# Side-chain substitutions in an antibody Fv directed at a DUF2285 protein

The target is a DUF2285 domain-containing protein from Sphingomonadaceae.

Target sequence: MTNLIDVPSEEGEVCDYDLNNLALYAALMDAADAGLSWQESARQILRLDEYDIISFDLYERHLQRARWIVGKGLQSALIAFSKKT

Starting Fv, with heavy (HC) and light (LC) chains each numbered sequentially: VH: QVQLVQSGGEVKKPGASVKVSCKASGYIFTVAYTSWVRQAPGQGLEWMGWILTPDGYTNYEQKFQGRVTMTTDTSTGTAYMELRSLTSDDTAVYYCARAPLGSRRSLAGADKVVWGQGTTVTVSS VL: DIQLTQSPDSLAVSLGERATINCKSSQSIYHIHVKKTMLAWYQQKPGQPPKLLIYWASNRASGVPDRFSGSGSGTDFTLTISSLQAEDVAVYYCQQTLGGHYTFGGGTKVDIK

Predicted structure:
């Protein structure tokens, strides 16, 4: 199982966690764009209990990371992907 | 550096309601869990529920479901707890406890829980 | 529905001696996604709110003296005060935060013998 606590909480270089979770990031962004609540996204996409006090933090960290990767972090993502050839 | 300041003590009659406030001083947290915990005289700590500040999402302990309402005012950083249909068994000190979210080193602010000073509510006939 | 049982209910310890407080949960409080045991220890002095001592079973909160330590795994946990000081006279509570409901232990009163 993915250790969700390993999600980077700051901008930086794209890492192995990111490369292993690109589909998760895409799903979170798609859900946010579709107007799903954080509770529904955390439950369905991250498999978290929305009544657990950590679930909002983990959701926010993953969504922020995902948005960074397709925005300001895109160059780092492209470099990291090219190294997997 | 965040302090939580609660409203002053209250004396209530059975059947009344009480609304306790809990305001963050200094920097206003816009994303936090605020828990309410009470302590009857000579007794231990009893968790009542929590509220998530951004959207007002609540989770109440079953014992209080239907009697408690927790709300927030995000513009002032103030949380409120209202307990209805008071009995003498509700005589206690009521605490708020808040953990800021988004900490890099810990989830749900596990290392940074801040407590208010407590509000004494006395229910007497 | 996780219950926490503390023992003893009260404890008298000579200054400078070790105090040991136990907390037992009715089930595991290990969080699979955080990979931490969701147990905290609080100190409460008369007329004061609780003060966090230990989080995640063994991590000292900032500003807490190193004479306070938490240990344990599974369902059995211990708070140890290695050399009791006068200012350590208080009631101590364990707390679990796994899932949506917090639970406190019943408390252990620590006094000087």
């Amino acid at each position: 199982m993915t250790n969700l606590i390993d999600v980077p909480s700051e901008e930086g270089e794209v890492c192995d966690y990111d490369l292993n979770n690109l589909a998760l990031y895409a799903a979170l962004m798609d859900a946010a764009d579709a107007g799903l609540s954080w509770q529904e996204s955390a439950r369905q996409i991250l498999r978290l209990d929305e009544y657990d006090i950590i679930s909002f933090d983990l959701y926010e960290r993953h969504l922020q990371r995902a948005r960074w990767i397709v925005g300001k972090g895109l160059q780092s993502a492209l470099i990291a992907f090219s190294k997997k050839t | 550096q965040v302090q939580l300041v609660q409203s002053g003590g209250e004396v209530k009659k059975p059947g009344a309601s009480v609304k306790v406030s809990c305001k963050a001083s200094g920097y206003i947290f816009t994303v936090a869990y605020t828990s309410w915990v009470r302590q009857a005289p000579g007794q231990g700590l009893e968790w009542m529920g929590w509220i998530l500040t951004p959207d007002g999402y609540t989770n109440y302990e079953q014992k209080f479901q239907g009697r408690v309402t927790m709300t927030t005012d995000t513009s002032t950083g103030t949380a409120y707890m209202e307990l209805r249909s008071l009995t003498s068994d509700d005589t206690a000190v009521y605490y708020c406890a808040r953990a800021p979210l988004g900490s890099r080193r810990s989830l749900a602010g596990a290392d940074k829980v801040v407590w208010g000073q407590g509000t004494t509510v006395t229910v007497s006939s | 529905d996780i219950q926490l049982t503390q023992s003893p209910d009260s404890l008298a310890v000579s200054l400078g001696e070790r105090a040991t407080i136990n907390c037992k949960s009715s089930q595991s409080i290990y969080h699979i996604h955080v990979k931490k045991t969701m147990l905290a220890w609080y100190q409460q002095k008369p007329g004061q709110p609780p003060k966090l001592l230990i989080y995640w079973a063994s991590n000292r909160a900032s500003g807490v003296p190193d004479r306070f330590s938490g240990s344990g795994s599974g369902t059995d946990f211990t708070l140890t005060i290695s050399s009791l000081q006068a200012e350590d006279v208080a009631v101590y509570y364990c707390q679990q935060t796994l899932g949506g409901h917090y639970t406190f232990g019943g408390g252990t009163k620590v006094d000087i013998k």

All structures and binding outcomes described here are computed predictions rather than measurements.

## 1. LC Val34 to Trp

Carrying LC Val34 to Trp, the binder is predicted to attach less firmly than the starting design, which remains the baseline. The valine rests against target Ile54, whereas the variant cannot be placed reliably on the target. An indole ring may be too bulky for this hydrophobic contact.

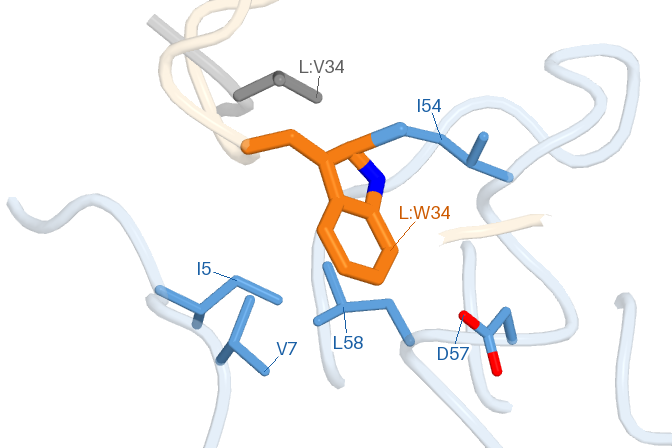
LC Val34 to Trp, with the old side chain gray, the new one orange, and target Ile5, Val7, Ile54, Asp57 and Leu58 blue. Throughout, dashed lines are the polar contacts of just the one model drawn; the description keeps to bonds found in a majority of the models.

## 2. LC His31 to Val

Predicted affinity for the LC His31 to Val variant goes down sharply. The histidine hydrogen-bonds to target Asp52 while lying against Ile54; with valine, no dependable binding geometry emerges. Valine's side chain cannot form hydrogen bonds, which suggests that the polar half of this dual role matters.

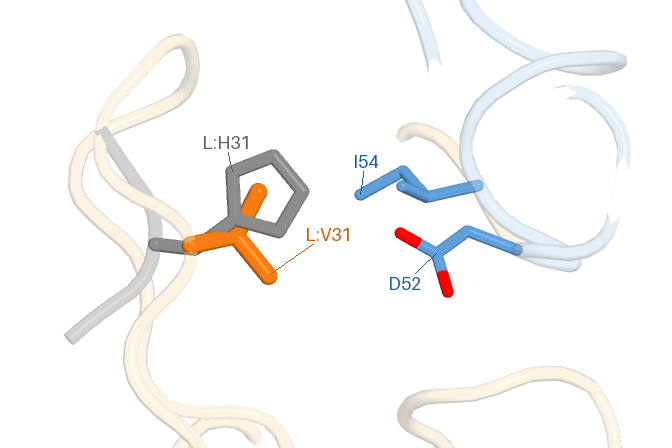
LC His31 to Val, beside target Asp52 and Ile54.

## 3. HC Tyr33 to Arg, Asp55 to Trp and Leu107 to Val

If HC Tyr33 to Arg, Asp55 to Trp and Leu107 to Val are applied together, binding is expected to fall steeply. In the baseline, HC Tyr33 contacts target Ile53, HC Asp55 hydrogen-bonds to target Trp38 and Gln39, and HC Leu107 sits among target Ile5, Ile54, Asp57, Leu58 and Arg61. The candidate puts a charge beside a hydrophobic residue, removes a hydrogen-bond acceptor and shortens an aliphatic side chain. Its placement is uncertain, and no one substitution can be blamed.

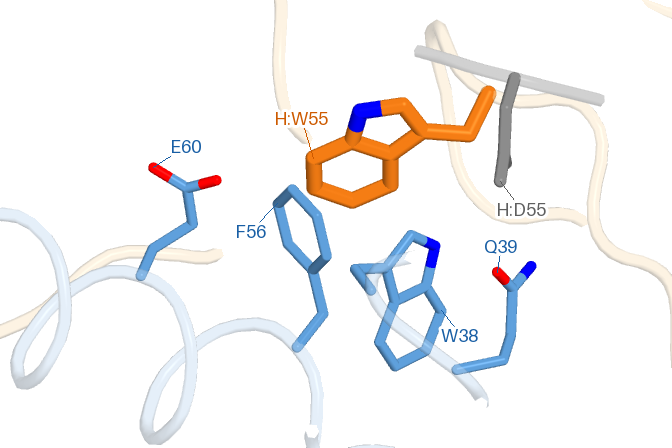
HC Asp55 to Trp, superimposed on the baseline pose, with target Trp38, Gln39, Phe56 and Glu60.

## 4. HC Tyr33 to Asn

HC Tyr33 to Asn makes predicted binding essentially no different, and the baseline keeps tyrosine. Asparagine preserves this CDR-H1 contact with target Ile53, which HC Leu52 now also reaches. The aromatic ring therefore appears dispensable.

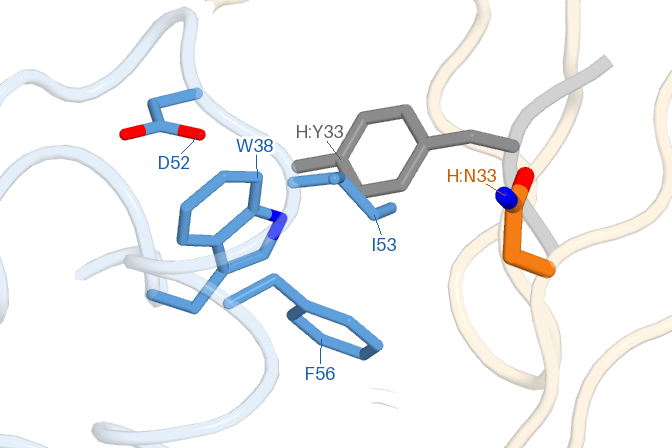
HC Tyr33 to Asn, with target Trp38, Asp52, Ile53 and Phe56.

## 5. HC Pro54 to Phe, LC Lys35 to Glu and LC Gly100 to Glu

Carrying HC Pro54 to Phe, LC Lys35 to Glu and LC Gly100 to Glu, the binder is predicted to attach much less firmly. Originally the proline meets target Phe56, the lysine meets Asn3, and the glycine grazes Tyr51 and Asp52. The new glutamates might be repelled by this acidic surface, but without a trustworthy structure their effect cannot be traced, nor separated from that of the phenylalanine.

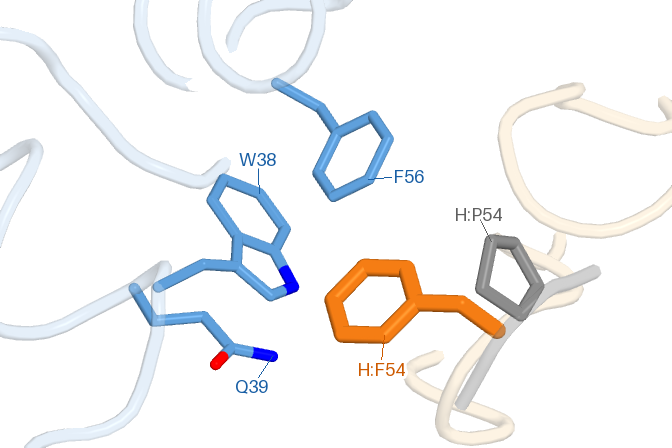
HC Pro54 to Phe, superimposed on the baseline pose, with target Trp38, Gln39 and Phe56.

## 6. HC Arg104 to Thr, HC Ala108 to Asn and LC His31 to Lys

Predicted affinity for the variant combining HC Arg104 to Thr, HC Ala108 to Asn and LC His31 to Lys drops greatly. The baseline arginine skims target Ser9, Glu10 and Arg61, while the alanine fits against Ile53 and Ile54 and hydrogen-bonds through its backbone to Asp57. The candidate has no well-defined bound arrangement. Crowding by asparagine and loss of the histidine's bond to target Asp52 are both plausible causes.

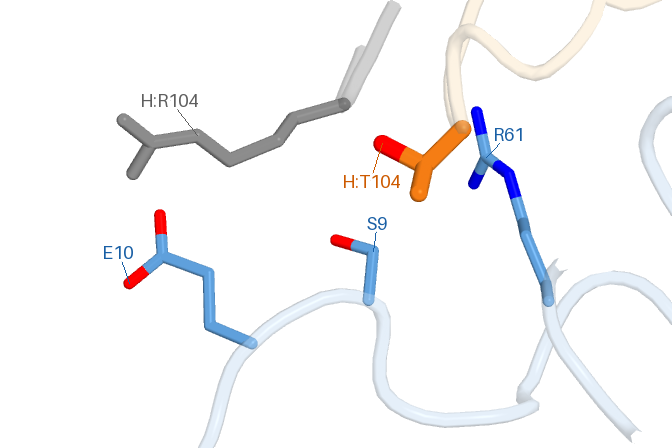
HC Arg104 to Thr, superimposed on the baseline pose, with target Ser9, Glu10 and Arg61.

## 7. HC Tyr57 to Arg

If HC Tyr57 to Arg is applied, modelled binding stays roughly flat, and the substitution is not adopted. This CDR-H2 position still contacts target Gln39 and Tyr51, but loses the Glu50 contact and the hydrogen bond to Tyr51. Arginine's long chain and flat guanidinium group may replace enough of the ring's surface to compensate.

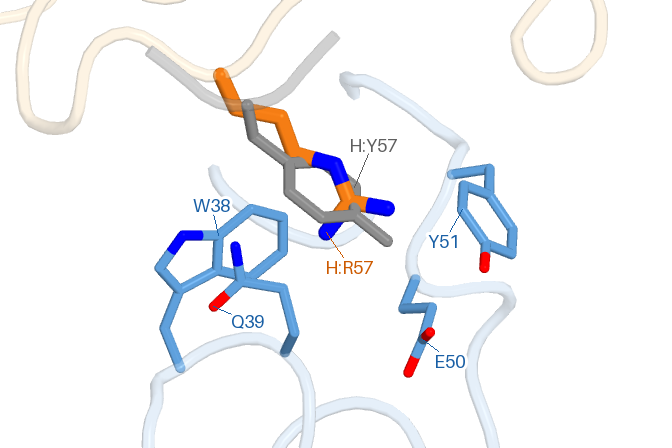
HC Tyr57 to Arg, with target Trp38, Gln39, Glu50 and Tyr51.

## 8. LC Val34 to Ile

LC Val34 to Ile makes predicted binding stronger, and this candidate becomes the baseline. Isoleucine keeps the contact with target Ile54 and extends to Ile5. One extra carbon on a similarly branched side chain seems to fill hydrophobic space beside CDR-L1 without the bulk of tryptophan.

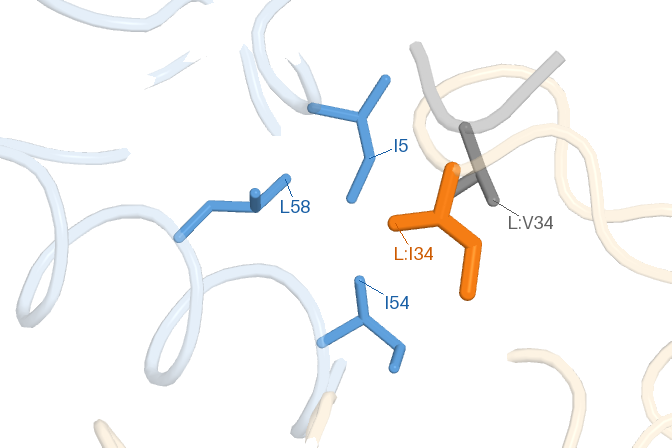
LC Val34 to Ile, with target Ile5, Ile54 and Leu58.

## 9. HC Ile28 to Thr, Ala99 to His and Leu107 to Ile

Carrying HC Ile28 to Thr, Ala99 to His and Leu107 to Ile, the binder is predicted to attach much more firmly, and all three enter the baseline. HC positions 28 and 99 make no persistent target contact before or after. HC residue 107 shifts from target Ile5 and Arg61, its partners in the preceding baseline, to Val7, Ile54 and Asp57.

Elsewhere, HC Asn59 and LC His33 gain hydrogen bonds to the target backbone at Tyr51 and Ile5, respectively, and LC Ile34 exchanges target Ile5 for Val7. Altered branching at HC 107 may reseat CDR-H3, although the other substitutions could act indirectly on loop shape.

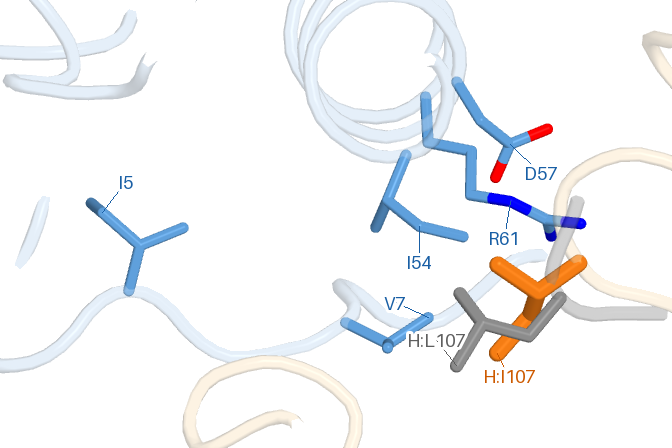
HC Leu107 to Ile, with target Ile5, Val7, Ile54, Asp57 and Arg61.

## 10. HC Tyr57 to Lys, LC Ile32 to Lys and LC His33 to Tyr

Predicted affinity for the variant with HC Tyr57 to Lys, LC Ile32 to Lys and LC His33 to Tyr goes down markedly. Where HC Tyr57 covers target Trp38, Gln39, Glu50 and Tyr51, lysine only brushes Trp38 and Gln39. Both LC positions lose target Leu4, and LC Tyr33, though still against Leu48, bonds to the backbone of Arg47 instead of Ile5. The decline probably reflects poorer packing by both chains.

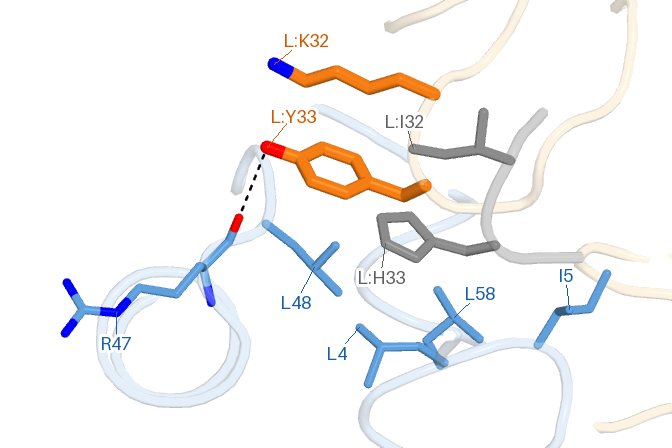
LC His33 to Tyr and Ile32 to Lys, with target Leu4, Ile5, Arg47, Leu48 and Leu58.

## 11. LC His33 to Asn

If LC His33 to Asn is applied, binding is expected to go down. Asparagine retains target Leu48 but gives up Leu4 and the hydrogen bond to the Ile5 backbone. The baseline's salt bridge between LC Lys35 and target Asp6 also disappears. Despite gains elsewhere, the smaller amide seems less able than the imidazole ring to hold the target's N-terminal loop.

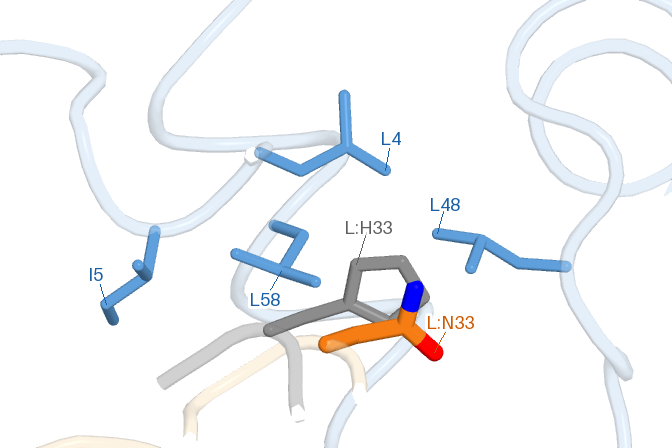
LC His33 to Asn, with target Leu4, Ile5, Leu48 and Leu58.

## 12. HC Arg104 to Ser

HC Arg104 to Ser makes predicted binding weaker. Arginine has only marginal contact with target Glu10 and Arg61, and serine has none that persists. Other contacts rearrange, with HC Asn59 losing its bond to the target backbone. The arginine may supply longer-range attraction to the acidic target or support the shape of CDR-H3.

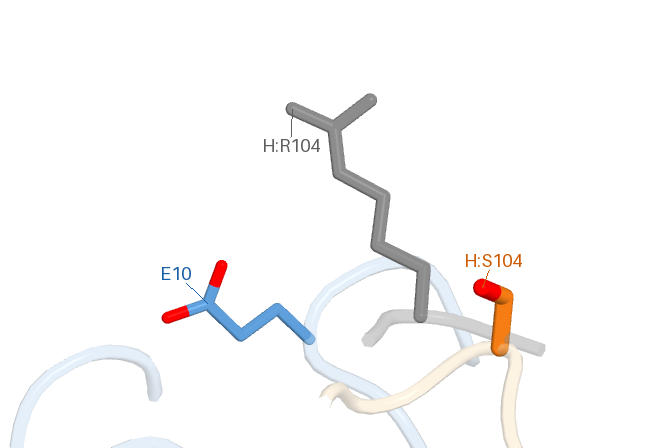
HC Arg104 to Ser, with target Glu10.

## 13. HC Ser106 to Trp, LC Met38 to Ser and LC Gly99 to Arg

Carrying HC Ser106 to Trp, LC Met38 to Ser and LC Gly99 to Arg, the binder is predicted to attach far less firmly. In the baseline, the serine just reaches target Arg61, the methionine lies against Ile54, and the glycine borders Tyr51 and Asp52. The candidate's orientation is unresolved, so added bulk and lost hydrophobic contact remain only possible explanations.

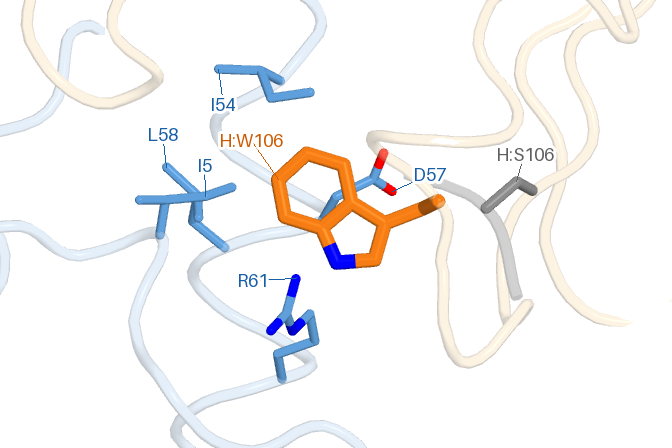
HC Ser106 to Trp, with target Ile5, Ile54, Asp57, Leu58 and Arg61.

## 14. HC Gly102 to Tyr

Predicted affinity for the HC Gly102 to Tyr variant falls steeply. Glycine lightly touches target Asp57, and tyrosine adds only a glancing contact with Ile54. Although some new contacts form elsewhere, HC Trp50 and Leu101 both lose target Ile53. CDR-H3 may need glycine's small size or backbone freedom to seat the surrounding residues.

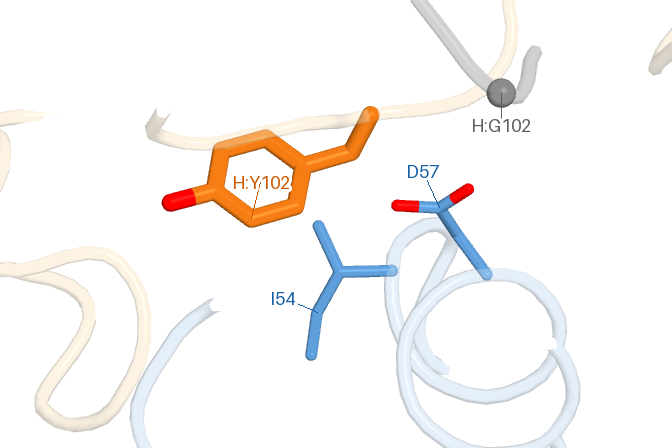
HC Gly102 to Tyr, with the baseline binder superimposed on the new pose, beside target Ile54 and Asp57.

## 15. LC His33 to Trp, Ile34 to Asn and Gly99 to Arg

If LC His33 to Trp, Ile34 to Asn and Gly99 to Arg are applied, computed binding goes down greatly. Tryptophan keeps target Leu48 but loses Leu4 and the Ile5 backbone bond. Asparagine merely skirts target Ile5 and Ile54, where isoleucine nestles among Val7, Ile54 and Leu58. Arginine gains a salt bridge to target Asp49, while LC Lys35 loses its own to Asp6. The new ion pair apparently cannot offset the combined losses in CDR-L1.

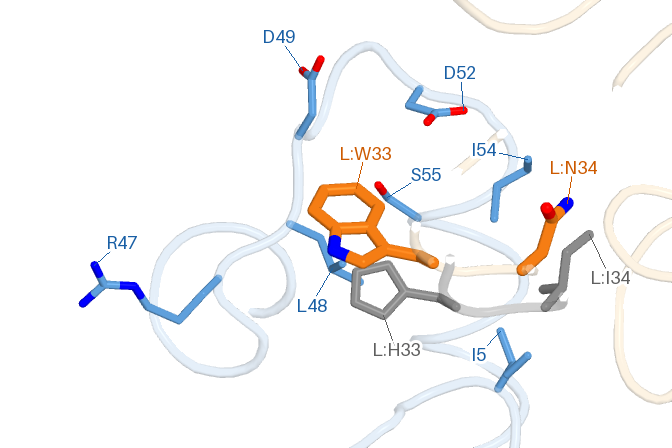
LC His33 to Trp and Ile34 to Asn, with target residues including Ile5, Leu48, Asp49 and Ile54.

## 16. LC Ile32 to Thr

LC Ile32 to Thr makes modelled binding weaker. The shorter, more polar threonine no longer engages target Leu4. Alongside it, LC His33 loses its bond to the target backbone and LC Ile34 slips from target Val7 to Ile5. The isoleucine's hydrophobic contact may therefore help align its neighbours.

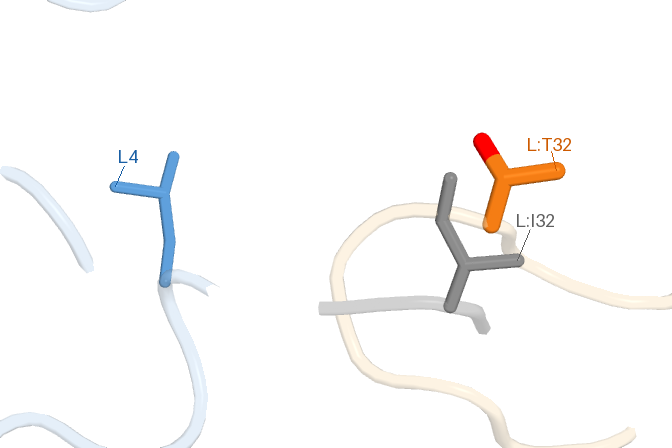
LC Ile32 to Thr, with target Leu4.

## 17. LC Gly99 to Pro

Carrying LC Gly99 to Pro, the binder is expected to attach much less firmly. Proline presses against target Asp52, which glycine scarcely reaches, but contacts shift across both chains: HC Leu101 loses target Ile53, and LC His33 its bond to the Ile5 backbone. Proline's restricted backbone may distort CDR-L3, at a cost exceeding the contact gained.

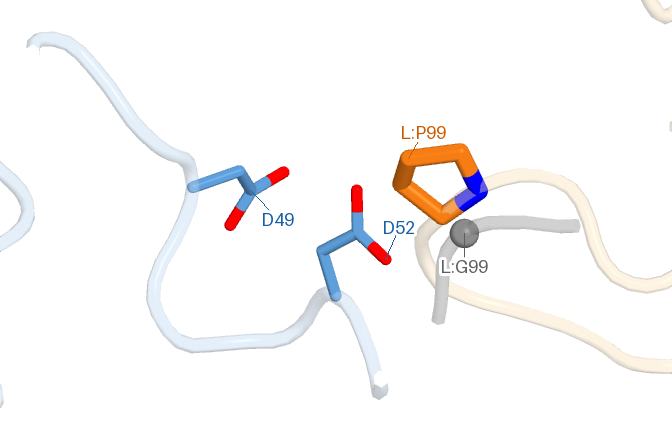
LC Gly99 to Pro, with target Asp49 and Asp52.

## 18. HC Arg105 to Ser

Predicted affinity for the HC Arg105 to Ser variant goes down sharply. Arginine only grazes target Glu10, whereas serine's backbone hydrogen-bonds to Arg61, so local contacts do not explain the result. Farther away, HC Asp55, Tyr57 and Asn59 lose interactions with target Gln39, Glu50 and Tyr51, respectively. Removing the charge may weaken attraction or tilt the Fv.

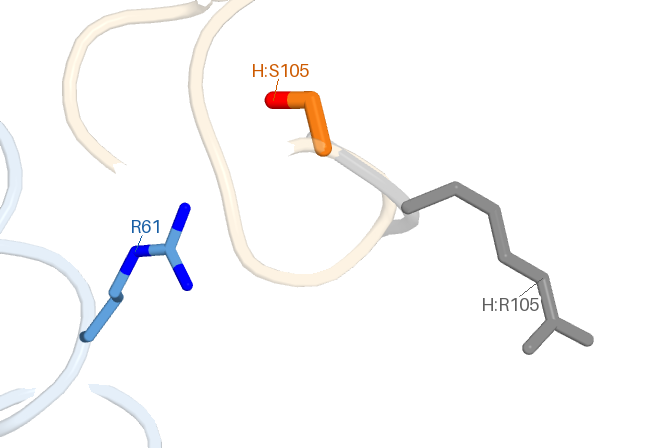
HC Arg105 to Ser, with target Arg61.

## The resulting design and the target's preferences

Candidate 9 is the best design overall, with predicted binding far stronger than at the start. It carries LC Val34 to Ile together with HC Ile28 to Thr, Ala99 to His and Leu107 to Ile.

Final sequence: VH: QVQLVQSGGEVKKPGASVKVSCKASGYTFTVAYTSWVRQAPGQGLEWMGWILTPDGYTNYEQKFQGRVTMTTDTSTGTAYMELRSLTSDDTAVYYCARHPLGSRRSIAGADKVVWGQGTTVTVSS VL: DIQLTQSPDSLAVSLGERATINCKSSQSIYHIHIKKTMLAWYQQKPGQPPKLLIYWASNRASGVPDRFSGSGSGTDFTLTISSLQAEDVAVYYCQQTLGGHYTFGGGTKVDIK

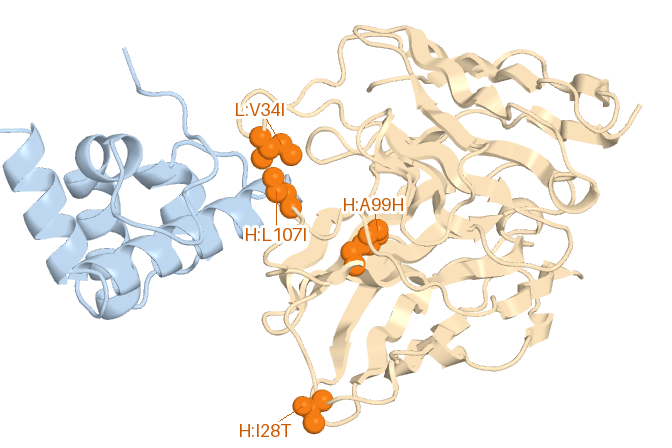
The final complex, with the target pale blue, the binder pale orange and side chains that differ from the start as orange spheres.

In this confidently modelled interface, the predictions favor medium-sized aliphatic side chains against the target's hydrophobic residues: isoleucine at LC 34 and HC 107 for Val7 and Ile54, and at LC 32 for Leu4. The HC 107 preference rests only on combined substitutions. LC Met38 also contacts target Ile54, while HC Val31, Trp50, Leu52 and Leu101 cover the patch formed by target Trp38, Tyr51, Ile53 and Phe56.

Around this core, they favor histidines that both pack and hydrogen-bond, with LC His33 bonding to the target's Ile5 backbone and LC His31 to Asp52. HC Asp55, HC Asn59, the HC Ala108 backbone and LC Lys35 supply further polar links, none tested alone. HC 33 tolerates asparagine and HC 57 arginine, without predicted gain.

The predictions disfavor a bulky ring at LC 34, smaller polar residues at LC 32 and 33, and replacing the glycines at HC 102 and LC 99 with large or rigid residues. They also favor keeping HC Arg104 and Arg105, which, like those glycines, appear to matter despite making little direct contact with the target.